A phenylalanine in a long loop is the most distinctive residue of this site on the heme-binding protein from Oceanospirillaceae: the starting 81-residue minibinder met it with both a strand and a helix. The structures and binding effects described here are a prediction model's plausible guesses, and none was measured.

Target sequence: MTTLIQTLHELSCDSALTMIQAAKQKAEQLGLAICVSVVGPQGLPLASIRMNGAPLHSITLAEDKAYTAVSFKRPTHEWDERLASQPKVQQALATRDRFTMLGGGLPIRLTLSSALTTDSELTTSLEFTPGSNSIGSLTESTVLVGAVGVSGGSVQQDIECAEAAIAALLS

Starting binder: SERFTEEVEFRYNGQRYLAEVIYVVDKEERRIKALVLFENLDRKNPYRVDASLIDVGYEDPNITAEQIVKGLVRIAVRDLQ

Structure prediction before any mutation:
Amino acid sequence: MTTLIQTLHELSCDSALTMIQAAKQKAEQLGLAICVSVVGPQGLPLASIRMNGAPLHSITLAEDKAYTAVSFKRPTHEWDERLASQPKVQQALATRDRFTMLGGGLPIRLTLSSALTTDSELTTSLEFTPGSNSIGSLTESTVLVGAVGVSGGSVQQDIECAEAAIAALLS
Amino acid sequence: SERFTEEVEFRYNGQRYLAEVIYVVDKEERRIKALVLFENLDRKNPYRVDASLIDVGYEDPNITAEQIVKGLVRIAVRDLQ
Repeated sequence: MTTLIQTLHELSCDSALTMIQAAKQKAEQLGLAICVSVVGPQGLPLASIRMNGAPLHSITLAEDKAYTAVSFKRPTHEWDERLASQPKVQQALATRDRFTMLGGGLPIRLTLSSALTTDSELTTSLEFTPGSNSIGSLTESTVLVGAVGVSGGSVQQDIECAEAAIAALLS
Repeated sequence: SERFTEEVEFRYNGQRYLAEVIYVVDKEERRIKALVLFENLDRKNPYRVDASLIDVGYEDPNITAEQIVKGLVRIAVRDLQ
């Protein structure tokens, strides 16, 4: 039977505001003024901020990082390695509106499971191969709920602020 | 609810990784919320390769930190495939 509809799970706007505040606090600790953009799973904006003094180009860079991360479901810094051997694809994507390879965009994926696997195999070693049964229970579901983009520092600092934003969702 | 941070090495497809596991335990509901961040130690890439947000239950009220961390890494490794 063909499924006629799909359910989408979207990060709440209250969670997006919590993420914004955490990213801002991290930027303050690093001595930075940043822009942050949080988007839902369809790339629609949920919340954003420009810290006073953040570069003007960081406004759209943060948006593009969030959009790119949610569109391709990958951190934006991964594009450099993925396209290193594909210069024609890199050039084609570089001309697309709202695409950026600059690090600082992270997808927000949530894995939900009823029970953590704690059997003896997990307690003896952490060595995995692709497709191994030791990788994750089949009862887990992973859903993309949005993405966050940060711009205004170095690439590493932007990533750290974005990680802090996601970590704020633990509380 | 107290936040814990642990680092653990693991191997995936022969390569070494460092996992930073940040988690909070809700003992009343027997649930764990976590963020797992991976760094590939055998690559020169200066950035982390993945971030996984996890919300998971557990059965054993006496679950150990080692069991939690290893279980969370096993879940998060799915994103490397």

That residue is target Phe128. The binder's first strand paired with its backbone, the fourth strand paired with target Arg109 to Ser113, and the sheet leaned on the target's C-terminal helix. Each step mutated the reference, meaning the best binder so far.

Step 1 combined Leu35Pro and Asp55Glu. Leu35 had rested against target Ile166, Ala167 and Leu170, while Asp55 paired with the backbone of target Thr111 and Ser113. According to the prediction, the variant bound far worse than the reference. It could not be placed reliably on the target. Proline lacks a backbone NH and may have disrupted the third strand, though neither mutation was tried alone.

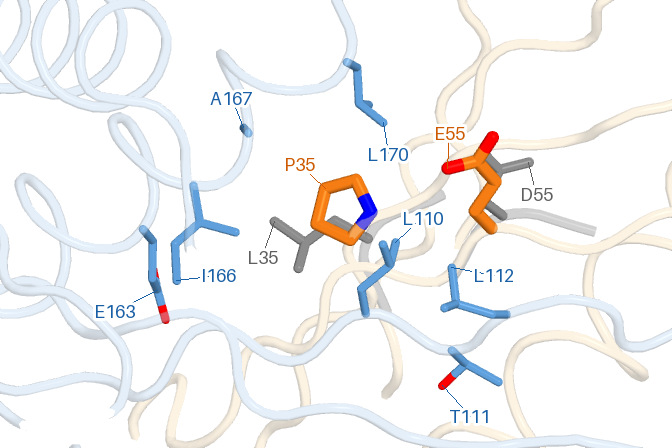
Asp55Glu and Leu35Pro near target Thr111, Ile166 and Leu170, with old side chains gray, new ones orange and target residues blue. In every panel, a dashed line is a polar contact in that particular model; only those that persist from model to model count as bonds in the text.

Step 2 paired Val24Leu with Leu37Ile. Val24 had grazed target Leu170, and Leu37 lay against target Glu163. The modelled interaction was greatly weakened. Both new residues packed against those same partners, but binder Arg11 lost its backbone bonds to target Leu126 and Phe128. Reshaping these side chains may have shifted the sheet.

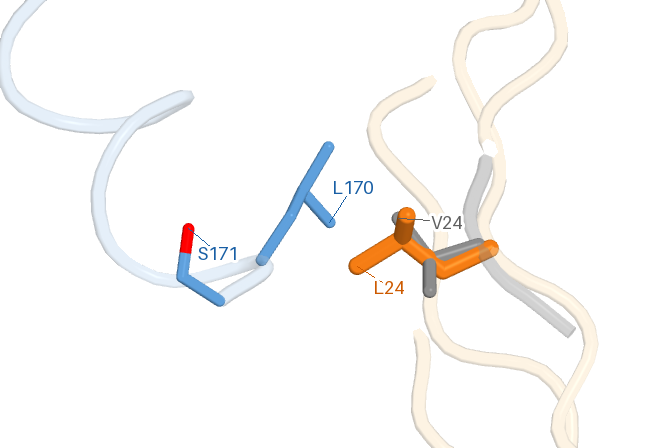
Val24Leu beside target Leu170 and Ser171.

Step 3 made Leu35Ala, at the leucine facing the target's C-terminal helix, and Arg43Ser, at a loop salt bridge to target Glu81. The predicted hold became much looser. Ala35 reached only target Leu170, Ser43 lost the bridge, and the first strand's pairing frayed. Either truncation could have removed needed support.

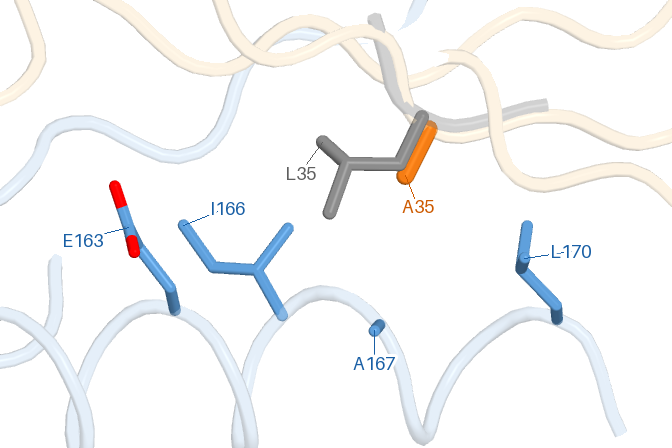
Leu35Ala facing target Ile166, Ala167 and Leu170.

Step 4 tried Leu37Asn and Val56Tyr. Leu37 had touched target Glu163, and Val56, on the fourth strand, touched target Ser113, Ala115 and Leu116. Predicted affinity sank far below the reference. No dependable bound arrangement emerged, so crowding by tyrosine and poor packing by the polar asparagine are only guesses.

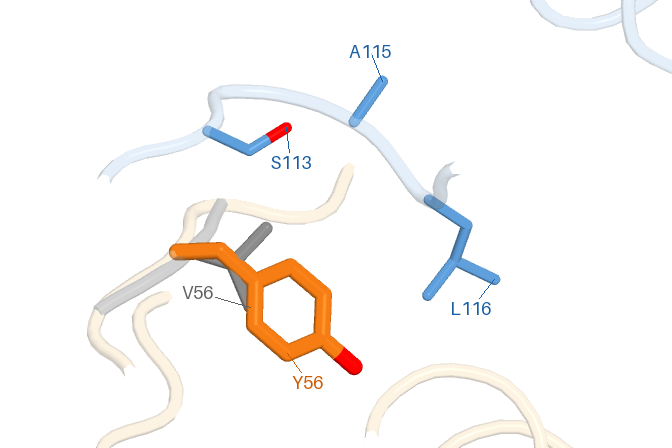
Val56Tyr with target Ser113, Ala115 and Leu116.

Step 5 shortened the same valine with Val56Ala and added Lys70Ala in the helix, where lysine had bonded to the backbone of target Thr123 and touched target Leu126. The variant was predicted to bind about as well as the reference, which stayed in place. Both alanines made only glancing contact, while binder Arg48 gained a salt bridge to target Glu163. Neither original side chain seemed essential.

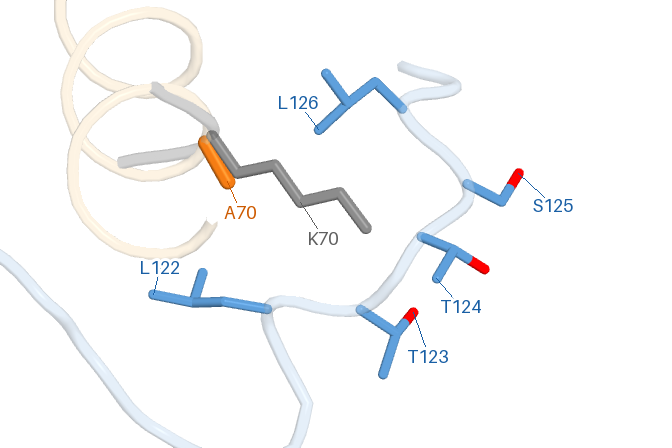
Lys70Ala near target Leu122, Thr123 and Leu126.

Step 6 joined Val56Leu, again beside target Ser113 to Leu116, with Pro46Asn, at a loop proline that had brushed target Gln156. The computed interaction was much weakened. Leu56 lost target Ala115, Asn46 found no steady partner, and binder Tyr12 and Asn13 lost contacts with target Phe128. Extra bulk at 56 or a floppier loop might have been responsible.

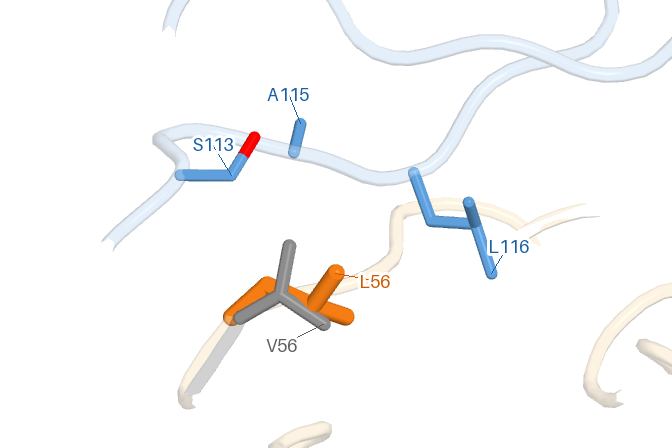
Val56Leu alongside target Ser113, Ala115 and Leu116.

Step 7 put Gly71Ala and Arg74Gln in the helix. Gly71 had skimmed the target loop, while Arg74 lay on target Leu122 and Phe128 and bonded to the backbone of target Ser134 and Gly136. The predicted hold was looser. Ala71 reached target Leu116, but Gln74 retained only target Phe128, suggesting that arginine's reach was useful.

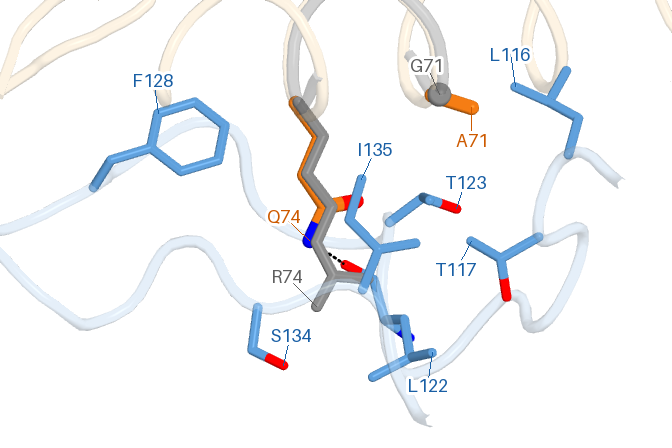
Arg74Gln and Gly71Ala among target Leu116, Leu122, Phe128 and Ser134.

Step 8 brought Val49Leu and Ala65Pro. Val49 had lightly touched target Pro75, His77 and Glu78, and Ala65 had no steady partner. Expected affinity fell below the reference. Contacts at both positions were unchanged, although binder Arg3 lost its bond to target Ala167. That explains little, but proline may have strained the binder's helix.

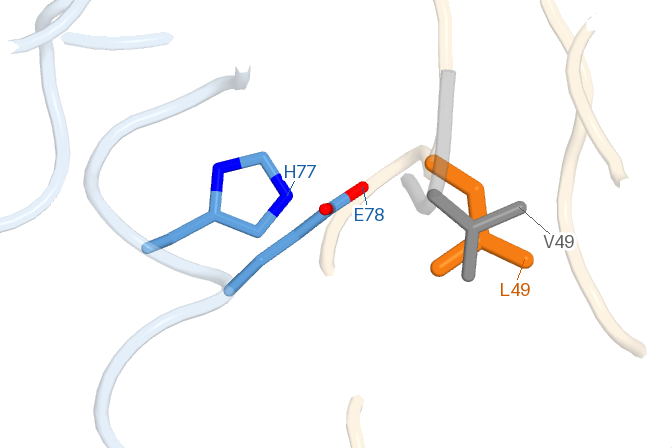
Val49Leu next to target His77 and Glu78.

Step 9 combined Asn13Gly with Arg74Glu. Asn13 had paired with the backbone of target Phe128 and touched target Pro130, in the same loop that Arg74 spanned. By the prediction, the variant bound worse. Gly13 lost steady contact, and Glu74 touched target Phe128 and Ile135 without arginine's hydrogen bonds. Both added flexibility and shorter reach are plausible causes.

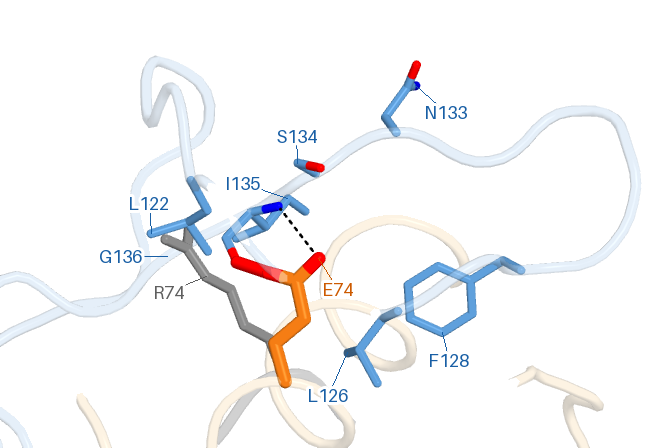
Arg74Glu with target Phe128, Ser134, Ile135 and Gly136.

Step 10 introduced Glu9Lys and Gln67Lys. Glu9, on the first strand, had grazed target Leu126, and Gln67, in the helix, met target Thr118. The modelled interaction was roughly preserved, and the reference stood. The lysines kept those contacts, so charge appeared to matter little here.

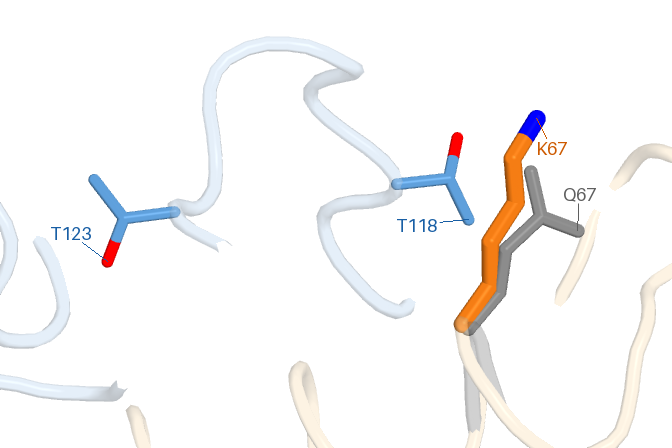
Gln67Lys near target Thr118 and Thr123.

Step 11 tried Ala34Gly and Asp79Glu. Ala34, on the third strand, had scarcely reached target Leu170, while Asp79, in the helix, formed a salt bridge with target Arg109. The predicted hold was neither clearly tighter nor looser, and the pair was not kept. Both contacts persisted, suggesting that either acid could serve the bridge.

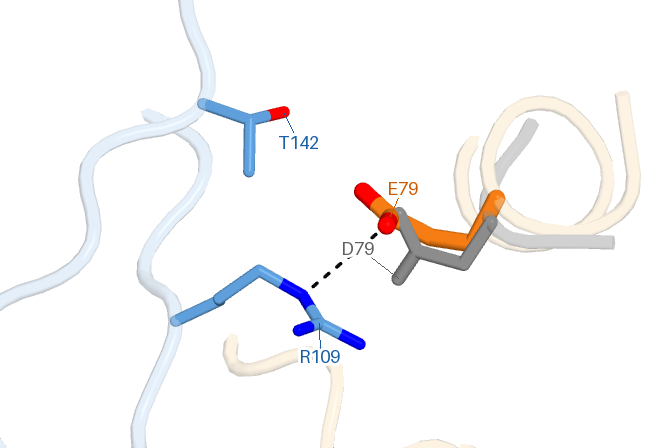
Asp79Glu beside target Arg109 and Thr142.

Step 12 repeated Ala34Gly, near target Leu170, with Ala51Val, at a fourth-strand alanine that had only brushed target Arg109. Predicted affinity rose, and this variant became the reference. Val51 now packed against target Leu106 and Ile166, while position 34 gained nothing. Valine suits a strand, and covering that hydrophobic patch is the likeliest explanation, although it was never tested alone.

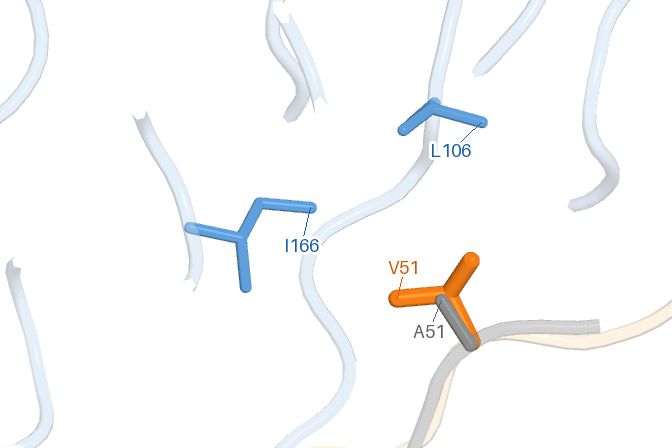
Ala51Val with target Leu106 and Ile166.

Step 13 applied Asn13Asp and Asp79Glu, where the old residues had engaged target Phe128 and Pro130, and target Arg109, respectively. The variant was predicted to bind worse than the new reference. Both positions kept their contacts, but binder Val51 slipped off target Leu106. The local contacts do not explain why.

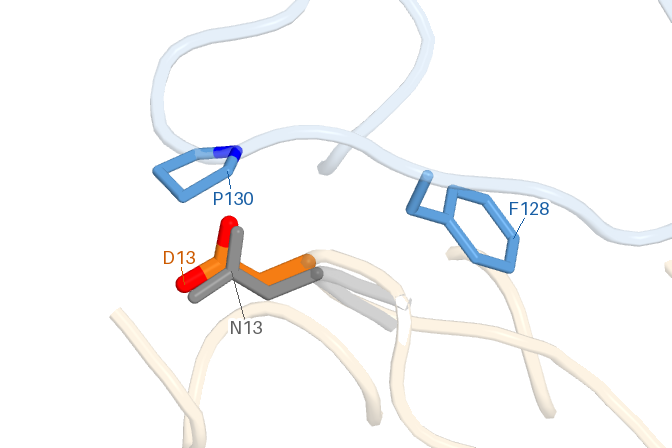
Asn13Asp beside target Phe128 and Pro130.

Step 14 paired Asp79Glu, at the bridge to target Arg109, with Phe38Leu, at a third-strand residue without steady target contact. The computed interaction was strengthened, and both mutations entered the reference. Glu79 kept the bridge and Leu38 stayed off the interface, while binder Arg43 gained a salt bridge to target Glu78 and binder Leu35 lost target Ile166. Since earlier Glu79 variants had not improved, Leu38 may have helped indirectly through the binder's own packing.

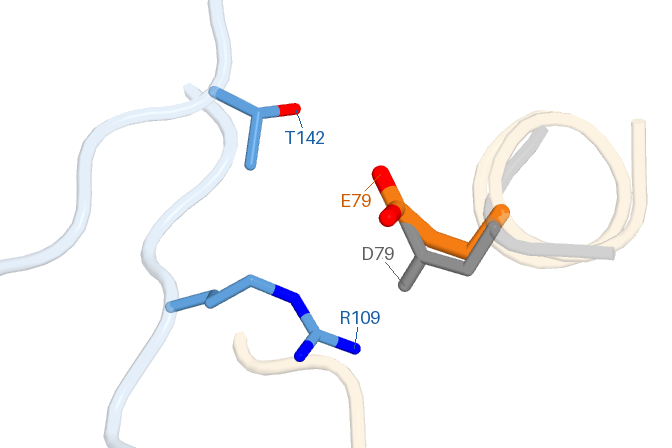
Asp79Glu facing target Arg109 and Thr142.

Step 15 made Ser1Gly, at a terminus with no steady partner, and Asn13Asp, against target Phe128 and Pro130. The predicted hold was about the same, leaving the reference unchanged. Gly1 stayed free and Asp13 kept asparagine's contacts, so aspartate seemed tolerable in this background.

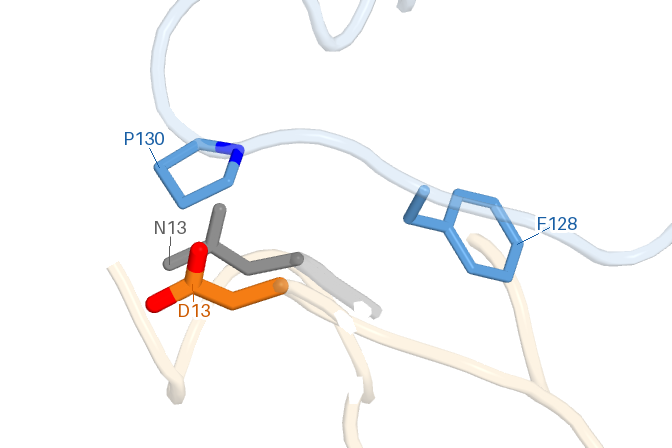
Asn13Asp near target Phe128 and Pro130.

Step 16 combined Tyr47Trp and Arg78Trp. Tyr47, in a loop, had nestled among target His77, Val155, Gln156 and Ile159, while Arg78, in the helix, touched target Ile135 and formed a salt bridge with target Glu140. Expected affinity sank far below the reference. Trp47 lost target Gln156, and Trp78 traded its partners for target Gly136 and Thr139. The missing charge or the bulk of either ring could account for this.

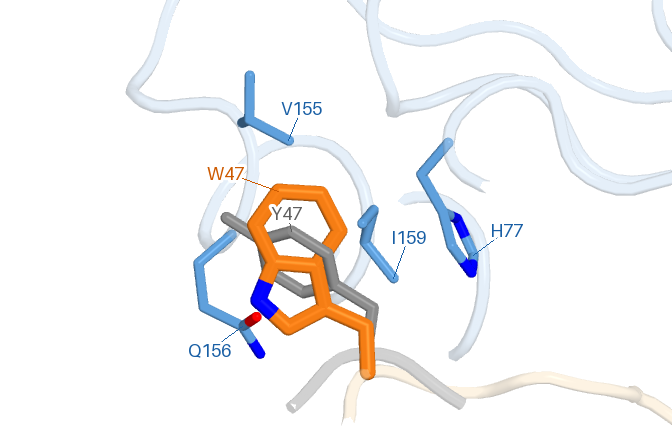
Tyr47Trp among target His77, Val155, Gln156 and Ile159.

The best design came from step 14 and carried Ala34Gly, Phe38Leu, Ala51Val and Asp79Glu. It was predicted to bind better than the start, with a confidently modelled interface.

Final binder: SERFTEEVEFRYNGQRYLAEVIYVVDKEERRIKGLVLLENLDRKNPYRVDVSLIDVGYEDPNITAEQIVKGLVRIAVRELQ

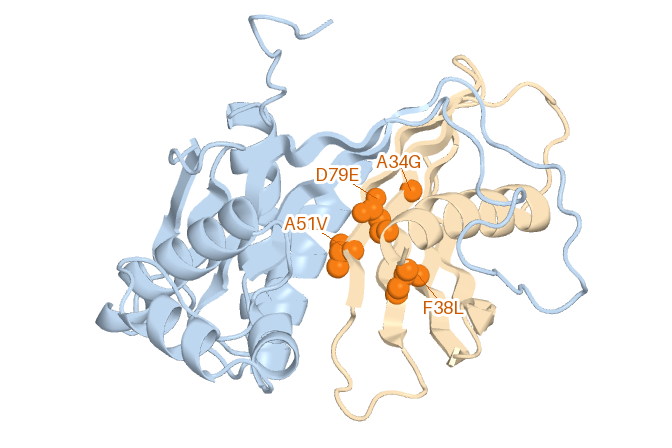
The whole final complex, with the target pale blue, the binder pale orange and side chains that differ from the start as orange spheres.

Overall, the predictions favored backbone pairing in two places: binder residues 11 and 13 with target Leu126 and Phe128, and binder residues 53 to 57 with target Arg109 to Leu116. Binder Phe10, Tyr12 and Val77 supplied nonpolar surface around target Phe128. Toward the target's C-terminal helix, the preferred binder had leucines at 35 and 37, tyrosine at 47, and a valine at 51 reaching target Leu106 and Ile166. It also kept a long arginine at 74 for the target loop, arginines at 43 and 78 for target glutamates, and an acid at 79 for target Arg109.

Binder positions 9, 67 and 70 appeared forgiving, and 56 accepted valine or alanine. Because mutations came in pairs, the cautions are inferences, but the predictions disfavored proline within a strand or helix, larger residues at 56, replacing Leu35, Leu37 or Arg74, and tryptophans at 47 and 78 together.